Mutating a nanobody against CheW

The target was the chemotaxis protein CheW from Paenibacillaceae: MLLEQTQFIEFQIDQERYAFYIEDVQEIIKIQVLKQFPHAIPYVKGVINLRGQIVPVVSLRGLFHYREVEPTKDTRIIFVNHNNSIIGVIVDEVQRVASFSTIQPPPEKVGDMKGSTFVGIGVAEDGLVAIIRIGQIL

The starting nanobody, numbered sequentially, was: QVQLQESGGGLVQPGGSLRLSCAASGSISSFISVGWYRQPPGKQREWVATIFFFGLTFYADSVKGRFAISRDNAKNTVYLQMNDLKPEDTAVYYCNAVNFDDTSWGQGTQVTVSS

Here is the predicted structure of the unmutated complex.
């Protein structure tokens, strides 16, 4: 019997380490100018045309109530699947494809956020990584 | 210009439920998004919930877990299911349909939550 090792896309927001399941990730691109439209959703930064689909792009800093910052050369948009839809997620930096030897249940709190926001905590050699799915944040 | 008409408002006790409807005169699936806003008495209009093209939904923190936005493209209608209503949900509720060039607003429907 072959054991499938679960893989993640690891990224950072304000030097805190997070990860998405790799199977949720469609692609990752450098930040680019987003097309604006009238709206009042505080964390939606605009839309982008992704291969003929209009995709909303959200700030994960905004969703997590971090202070917004100006994009840098490291800023990325991670496109993730959620309920047969695609959403772009702005992160400060994408680190690596990761696997974790241990995934622990989330504590009651991770920073200022409820632990129920997170799927689990990945244990890496050099620290802890909060594992998320976009549907638990929206 | 697409015209929008809200309905389904009314008087309800705390803990009750209402479903608002936003009927469009044209195809609802041609918009980037359709959203619900509310204006409480004596306050500015505030965002409540939005449904995007392809069905992605977003909610204000104050209504997450209690309200659900959905749409029926065949009826050109967007719904707001409001559960566990509280006095602070009292407001005129407006729907709003958005394209890059155009924004359309309905005339509003009153929701009053009172014991």
């Amino acid at each position: 019997m072959l054991l499938e090792q679960t893989q993640f896309i690891e990224f950072q927001i304000d030097q805190e380490r997070y990860a998405f399941y790799i199977e949720d990730v469609q692609e990752i691109i450098k930040i680019q100018v987003l097309k604006q439209f009238p709206h009042a959703i505080p964390y939606v930064k605009g839309v982008i045309n992704l291969r003929g689909q209009i995709v909303p792009v959200v700030s994960l800093r905004g969703l997590f109530h971090y202070r917004e910052v100006e994009p840098t050369k490291d800023t990325r948009i991670i496109f993730v699947n959620h309920n047969n839809s695609i959403i772009g997620v702005i992160v400060d930096e994408v680190q690596r494809v990761a696997s974790f030897s241990t995934i622990q249940p989330p504590p009651e709190k991770v920073g200022d956020m409820k632990g129920s926001t997170f799927v689990g905590i990945g244990v890496a050699e050099d620290g802890l990584v909060a594992i998320i799915r976009i549907g638990q944040i929206l | 210009q697409v015209q929008l008409q809200e309905s389904g408002g009314g008087l309800v006790q705390p803990g009750g439920s209402l479903r608002l409807s936003c009927a469009a005169s044209g195809s609802i699936s041609s918009f980037i998004s359709v959203g619900w806003y509310r204006q409480p008495p004596g306050k500015q209009r505030e965002w409540v919930a939005t449904i995007f093209f392809f069905g992605l939904t977003f909610y204000a923190d104050s209504v997450k877990g209690r309200f659900a936005i959905s749409r029926d493209n065949a009826k050109n209608t967007v719904y707001l299911q409001m559960n566990d209503l509280k006095p602070e949900d009292t407001a005129v509720y407006y729907c709003n349909a958005v394209n890059f060039d155009d924004t359309s607003w309905g005339q509003g429907t009153q929701v009053t939550v009172s014991s």

Nothing was measured in a laboratory; every structure and outcome here was predicted by computer.

1. When V98M was introduced into the binder, predicted binding weakened. Val98, in CDR3, had packed against the target's Pro38. With the longer methionine, no reliable pose emerged, leaving the cause unclear. The starting design remained the baseline.

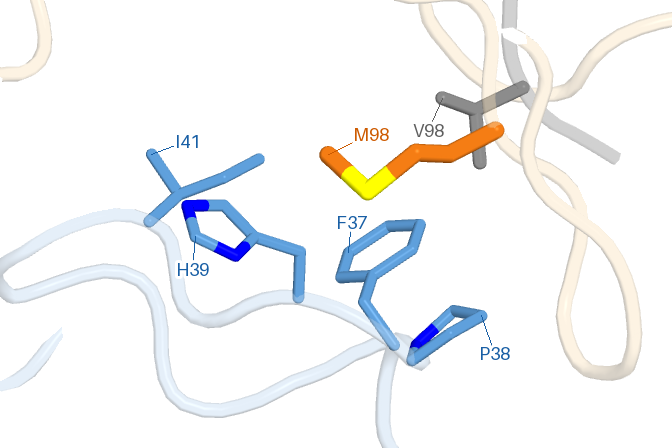
V98M near the target's Phe37, Pro38 and His39, with the old side chain gray, the new one orange and target residues blue. Each close-up shows one of several predicted models, with close polar atoms joined by dashes; the text counts only contacts that most of the models share.

2. For V34E, the computed binding verdict was an improvement. Neither valine nor glutamate at this CDR1 position held a consistent contact with the target, so the contacts did not explain the gain. This candidate became the baseline.

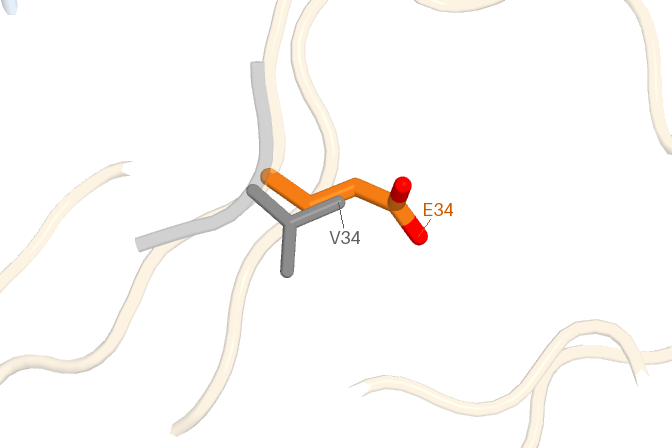
V34E, with no target residue close enough to draw.

3. The combination I32F, L56V and F100D had an unfavorable predicted effect. Phe32 added contact with the target's Lys35, while Val56 lost the target's Ser85. In CDR3, Asp100 formed a salt bridge to that lysine but gave up phenylalanine's packing on target residues Phe37 and Val47. Charge pairing may have been poor compensation for hydrophobic contact, though no mutation was isolated. The baseline stood.

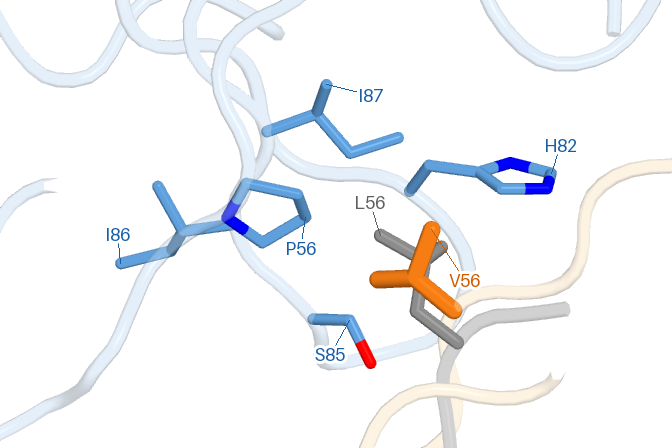
L56V near the target's Pro56, Ser85 and Ile87.

4. Once F54N was in the sequence, predicted affinity was higher. In CDR2, Phe54 had rested against the target's Gln53; Asn54 instead made a backbone hydrogen bond to the target's Ser85, a bond also seen in the starting design. A compact polar residue probably suited these polar neighbors better than a ring. The mutation joined the baseline.

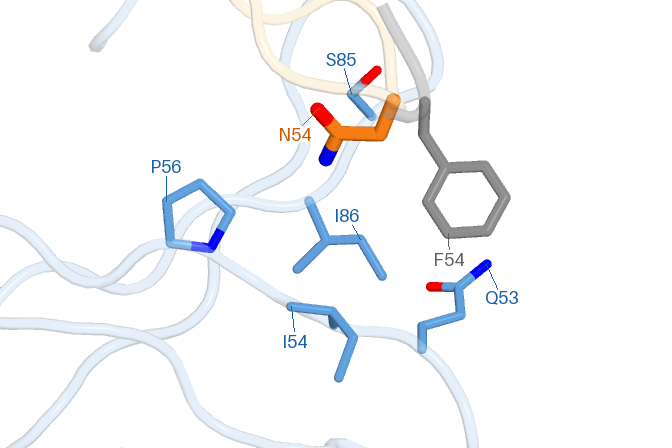
F54N near the target's Gln53, Ser85 and Ile86.

5. When S33D, F52Y and L56Y were introduced together, modelled binding weakened greatly, and no dependable pose remained. Ser33 had only grazed the target's Phe37, but Phe52 had packed on its Phe37, Val47 and Pro56, and Leu56 on its Pro56, Ser85 and Ile87. Added charge, hydroxyl groups or bulk could each have disturbed this largely nonpolar surface. All were discarded.

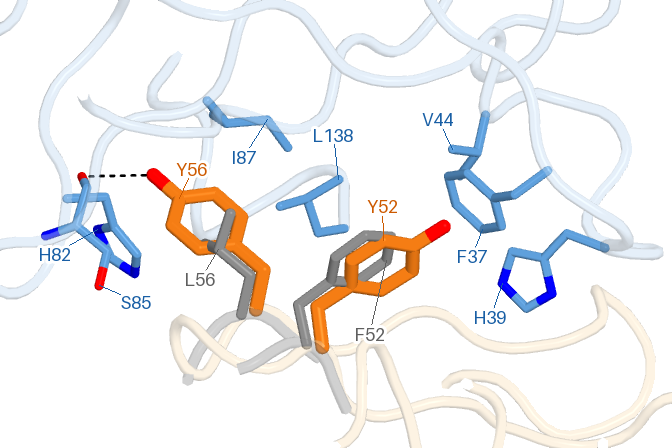
L56Y and F52Y near the target's Phe37, Val44, Ser85 and Ile87.

6. For T50W, N99M and F100K, the predicted binding verdict was much worse. In CDR2, Trp50 extended threonine's contact with target Ile41 to Phe37 and Val44, but the binder's Phe58 lost Ile41. Met99 and Lys100 merely brushed the target's Lys35. Losing Phe100's packing and bringing like charges together were plausible costs, inseparable from the other changes. The baseline was retained.

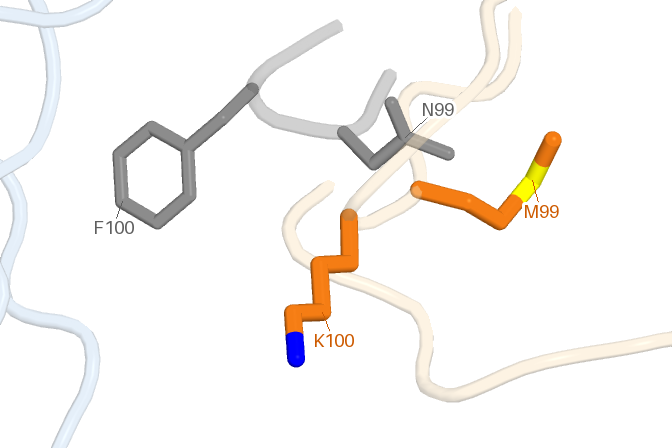
F100K and N99M, with the old binder laid onto the new pose and no target residue close enough to draw.

7. The set S33N, V98Q and N99D had a favorable computed effect. Where Val98 had packed on target Pro38, Gln98 lay against target His39 and hydrogen-bonded to its backbone. Asn33 and Asp99 stayed marginal, while the binder's Trp47 and Phe52 gained target Tyr43 and Val44, respectively. Glutamine's amide offered a bond that methionine could not, a plausible but unisolated explanation. All three entered the baseline.

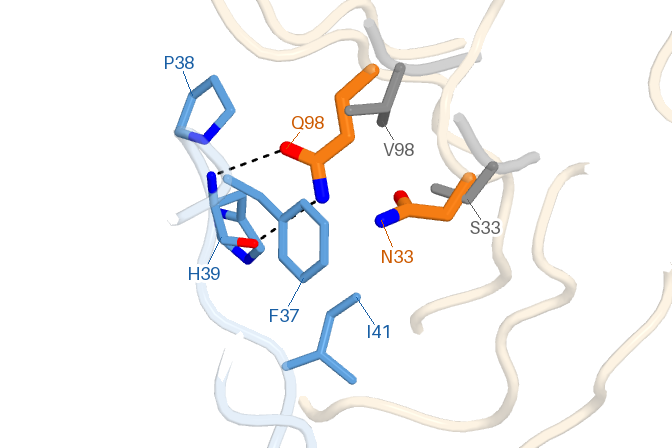
V98Q and S33N near the target's Phe37, Pro38, His39 and Ile41.

8. Once F58L was in place, expected affinity was far lower. Phe58, in CDR2, had spanned the target's Tyr43, Val44, Val58, Ile87 and Leu138. Leucine kept Tyr43 and Leu138 and picked up Ile41, but lost the rest. New hydrogen bonds elsewhere did not compensate, suggesting that this hydrophobic patch needed the broad ring. The baseline kept phenylalanine.

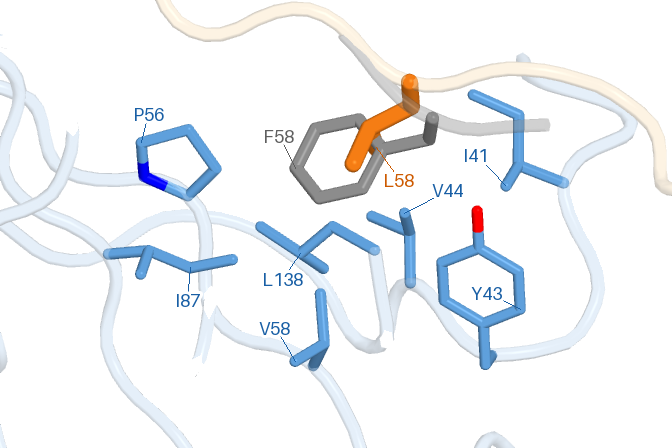
F58L among the target's Tyr43, Val44, Val58, Ile87 and Leu138.

9. When N33G, Q98A and F100L were introduced, predicted binding weakened sharply. Gly33 lost asparagine's light contacts, Ala98 lost the hydrogen bond to target His39, and Leu100 kept target Lys35 but not Phe37 or Val47. Shortening these side chains probably removed too much contact, though their shares were unknown. The baseline was unchanged.

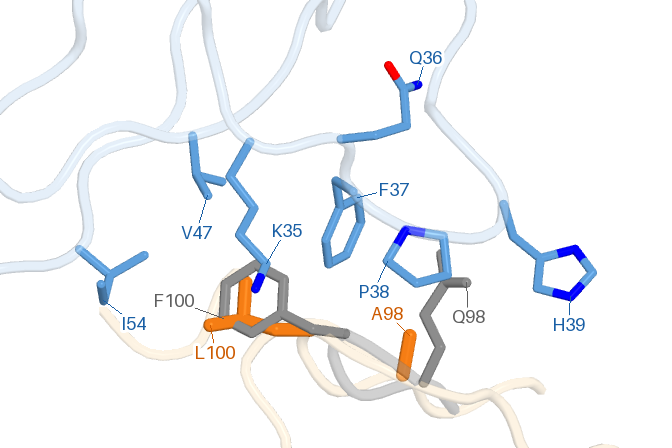
F100L and Q98A near the target's Lys35, Phe37, His39 and Val47.

10. For L56A, the modelled binding verdict was an improvement. Leucine had packed on the target's Pro56, Ser85 and Ile87; alanine kept Ile87 and made a backbone hydrogen bond to Ser85. The binder's Asn54 also gained a bond to the backbone of target Ile86, although its Ile32 and Phe100 lost target Phe37. The smaller residue may have let CDR2 settle closer. This became the baseline.

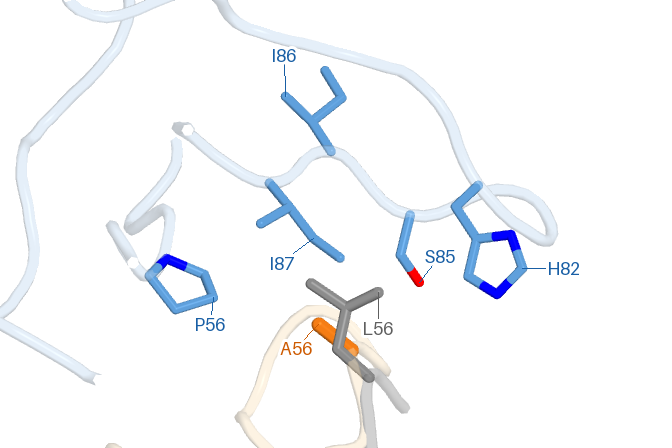
L56A near the target's Pro56, Ser85, Ile86 and Ile87.

11. Together, I32V, F53N and D102E had a favorable predicted effect. Positions 32, in CDR1, and 102, in CDR3, touched the target only lightly before and after, and position 53 had no stable contact. The binder's Asn54 gained packing on target Gln53, and Ala56 on target Pro56, so any benefit may have been indirect. All three were carried forward.

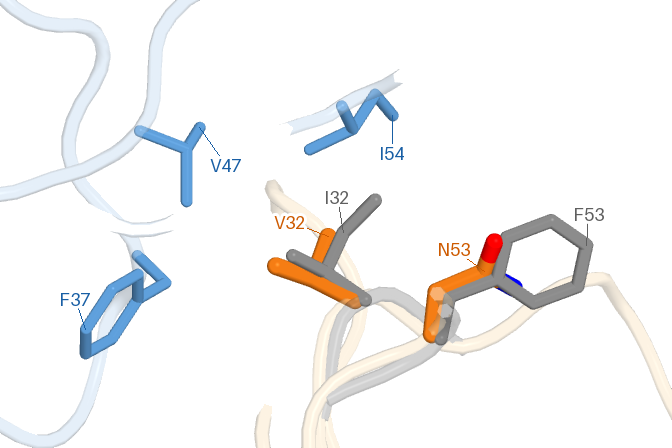
I32V and F53N near the target's Phe37, Val47 and Ile54.

12. Once N54R was in the sequence, computed affinity was much lower. Arginine preserved the contacts with target Gln53 and Ser85 but lost the hydrogen bond to the backbone of target Ile86. Like phenylalanine earlier, it was perhaps too large for the site. The baseline kept asparagine.

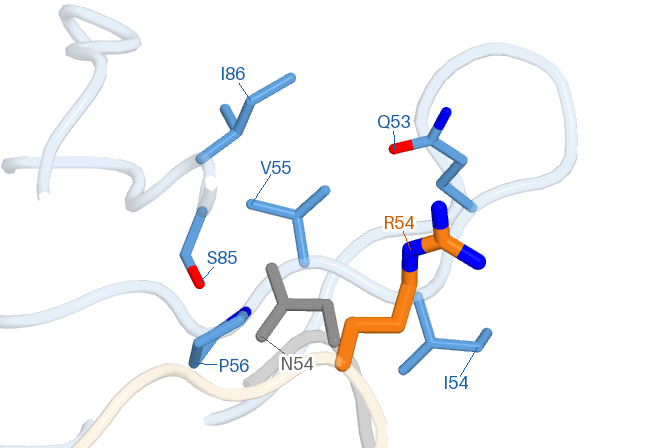
N54R near the target's Gln53, Ser85 and Ile86.

13. When T57E was introduced, predicted binding stayed about the same. Both threonine and glutamate at this CDR2 position only skimmed the target's Leu138, so the added charge apparently had little to act on. The mutation was not adopted.

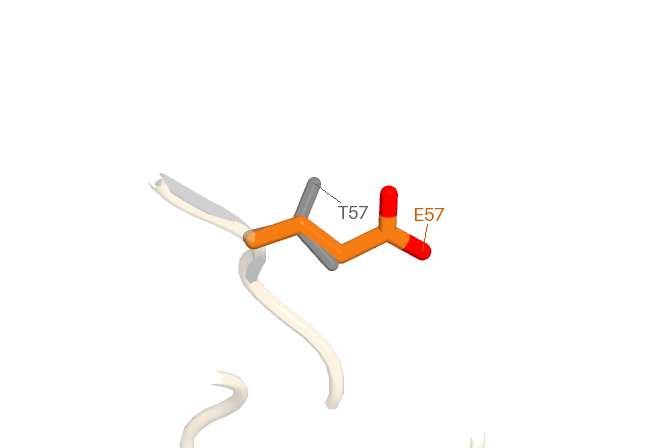
T57E, with no target residue close enough to draw.

14. For N96D, the expected binding verdict was essentially steady. In CDR3, Asp96 lost asparagine's faint contact with target His39, while the binder's framework residue Tyr37 gained a hydrogen bond to that histidine. Neither change appeared decisive, and the baseline stood.

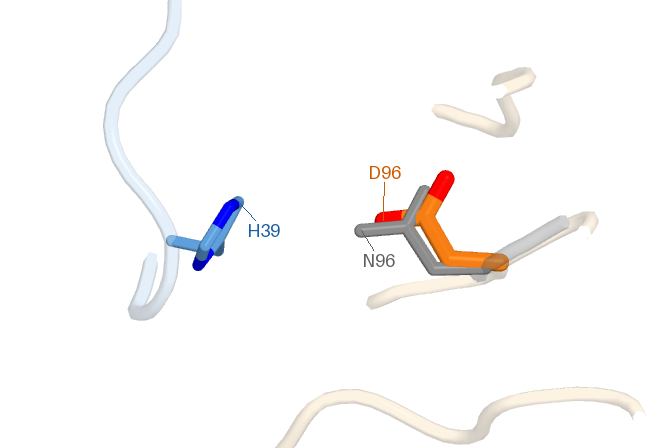
N96D near the target's His39.

15. The combination F58E, F100I and D101Y had an unfavorable predicted effect, and the binder adopted a different pose. Glu58 left the hydrophobic patch for a salt bridge with target Arg51. Ile100 traded target Lys35 and Val47 for Ile9, Val94, Arg96 and Val97, and Tyr101 lost aspartate's light contact with target Pro38. Removing both phenylalanines probably undermined the original arrangement. None was kept.

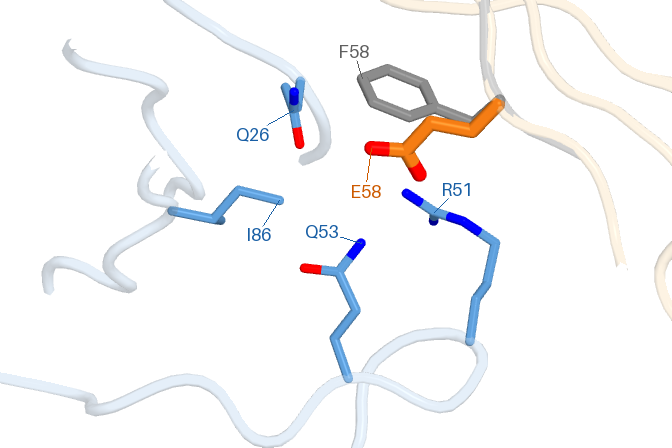
F58E near the target's Gln26, Arg51 and Gln53, with the old binder laid onto the new pose.

Candidate 11 was the best overall, with a confidently modelled interface and far better predicted binding than the start. It carried I32V, S33N, V34E, F53N, F54N, L56A, V98Q, N99D and D102E.

Its sequence was: QVQLQESGGGLVQPGGSLRLSCAASGSISSFVNEGWYRQPPGKQREWVATIFNNGATFYADSVKGRFAISRDNAKNTVYLQMNDLKPEDTAVYYCNAQDFDETSWGQGTQVTVSS

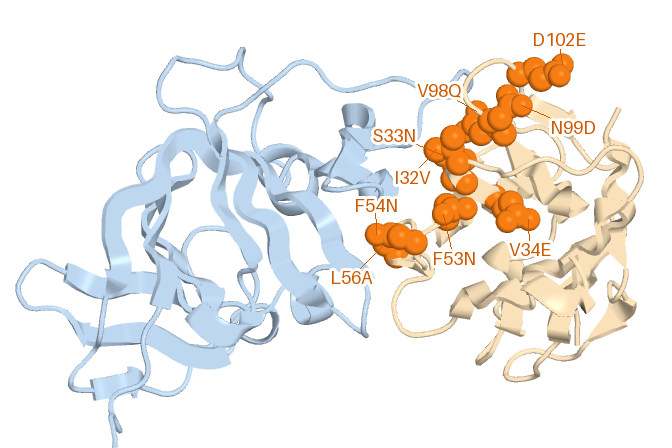
The final complex, with the target pale blue, the binder pale orange and the changed side chains as orange spheres.

The predictions favored an aromatic core with small or polar residues around it. The binder's Phe58 covered the target's hydrophobic patch around Val44, Val58 and Ile87, and its ring had the clearest support. Binder residues Trp47, Phe52 and Phe100 packed around target Ile41, Val47 and Lys35, although Trp47 was never varied and the other two changed only in combinations.

Near the target's Ser85 and Ile86, the predictions favored a compact polar residue at binder position 54 and a tiny one at 56, both hydrogen-bonding to the target. Glutamine at 98 reached the backbone of target His39, and glutamate at 34 helped for reasons unknown. The changes to avoid were shrinking Phe58, putting large side chains at 54 or methionine at 98 and, less certainly, trading aromatic packing for salt bridges.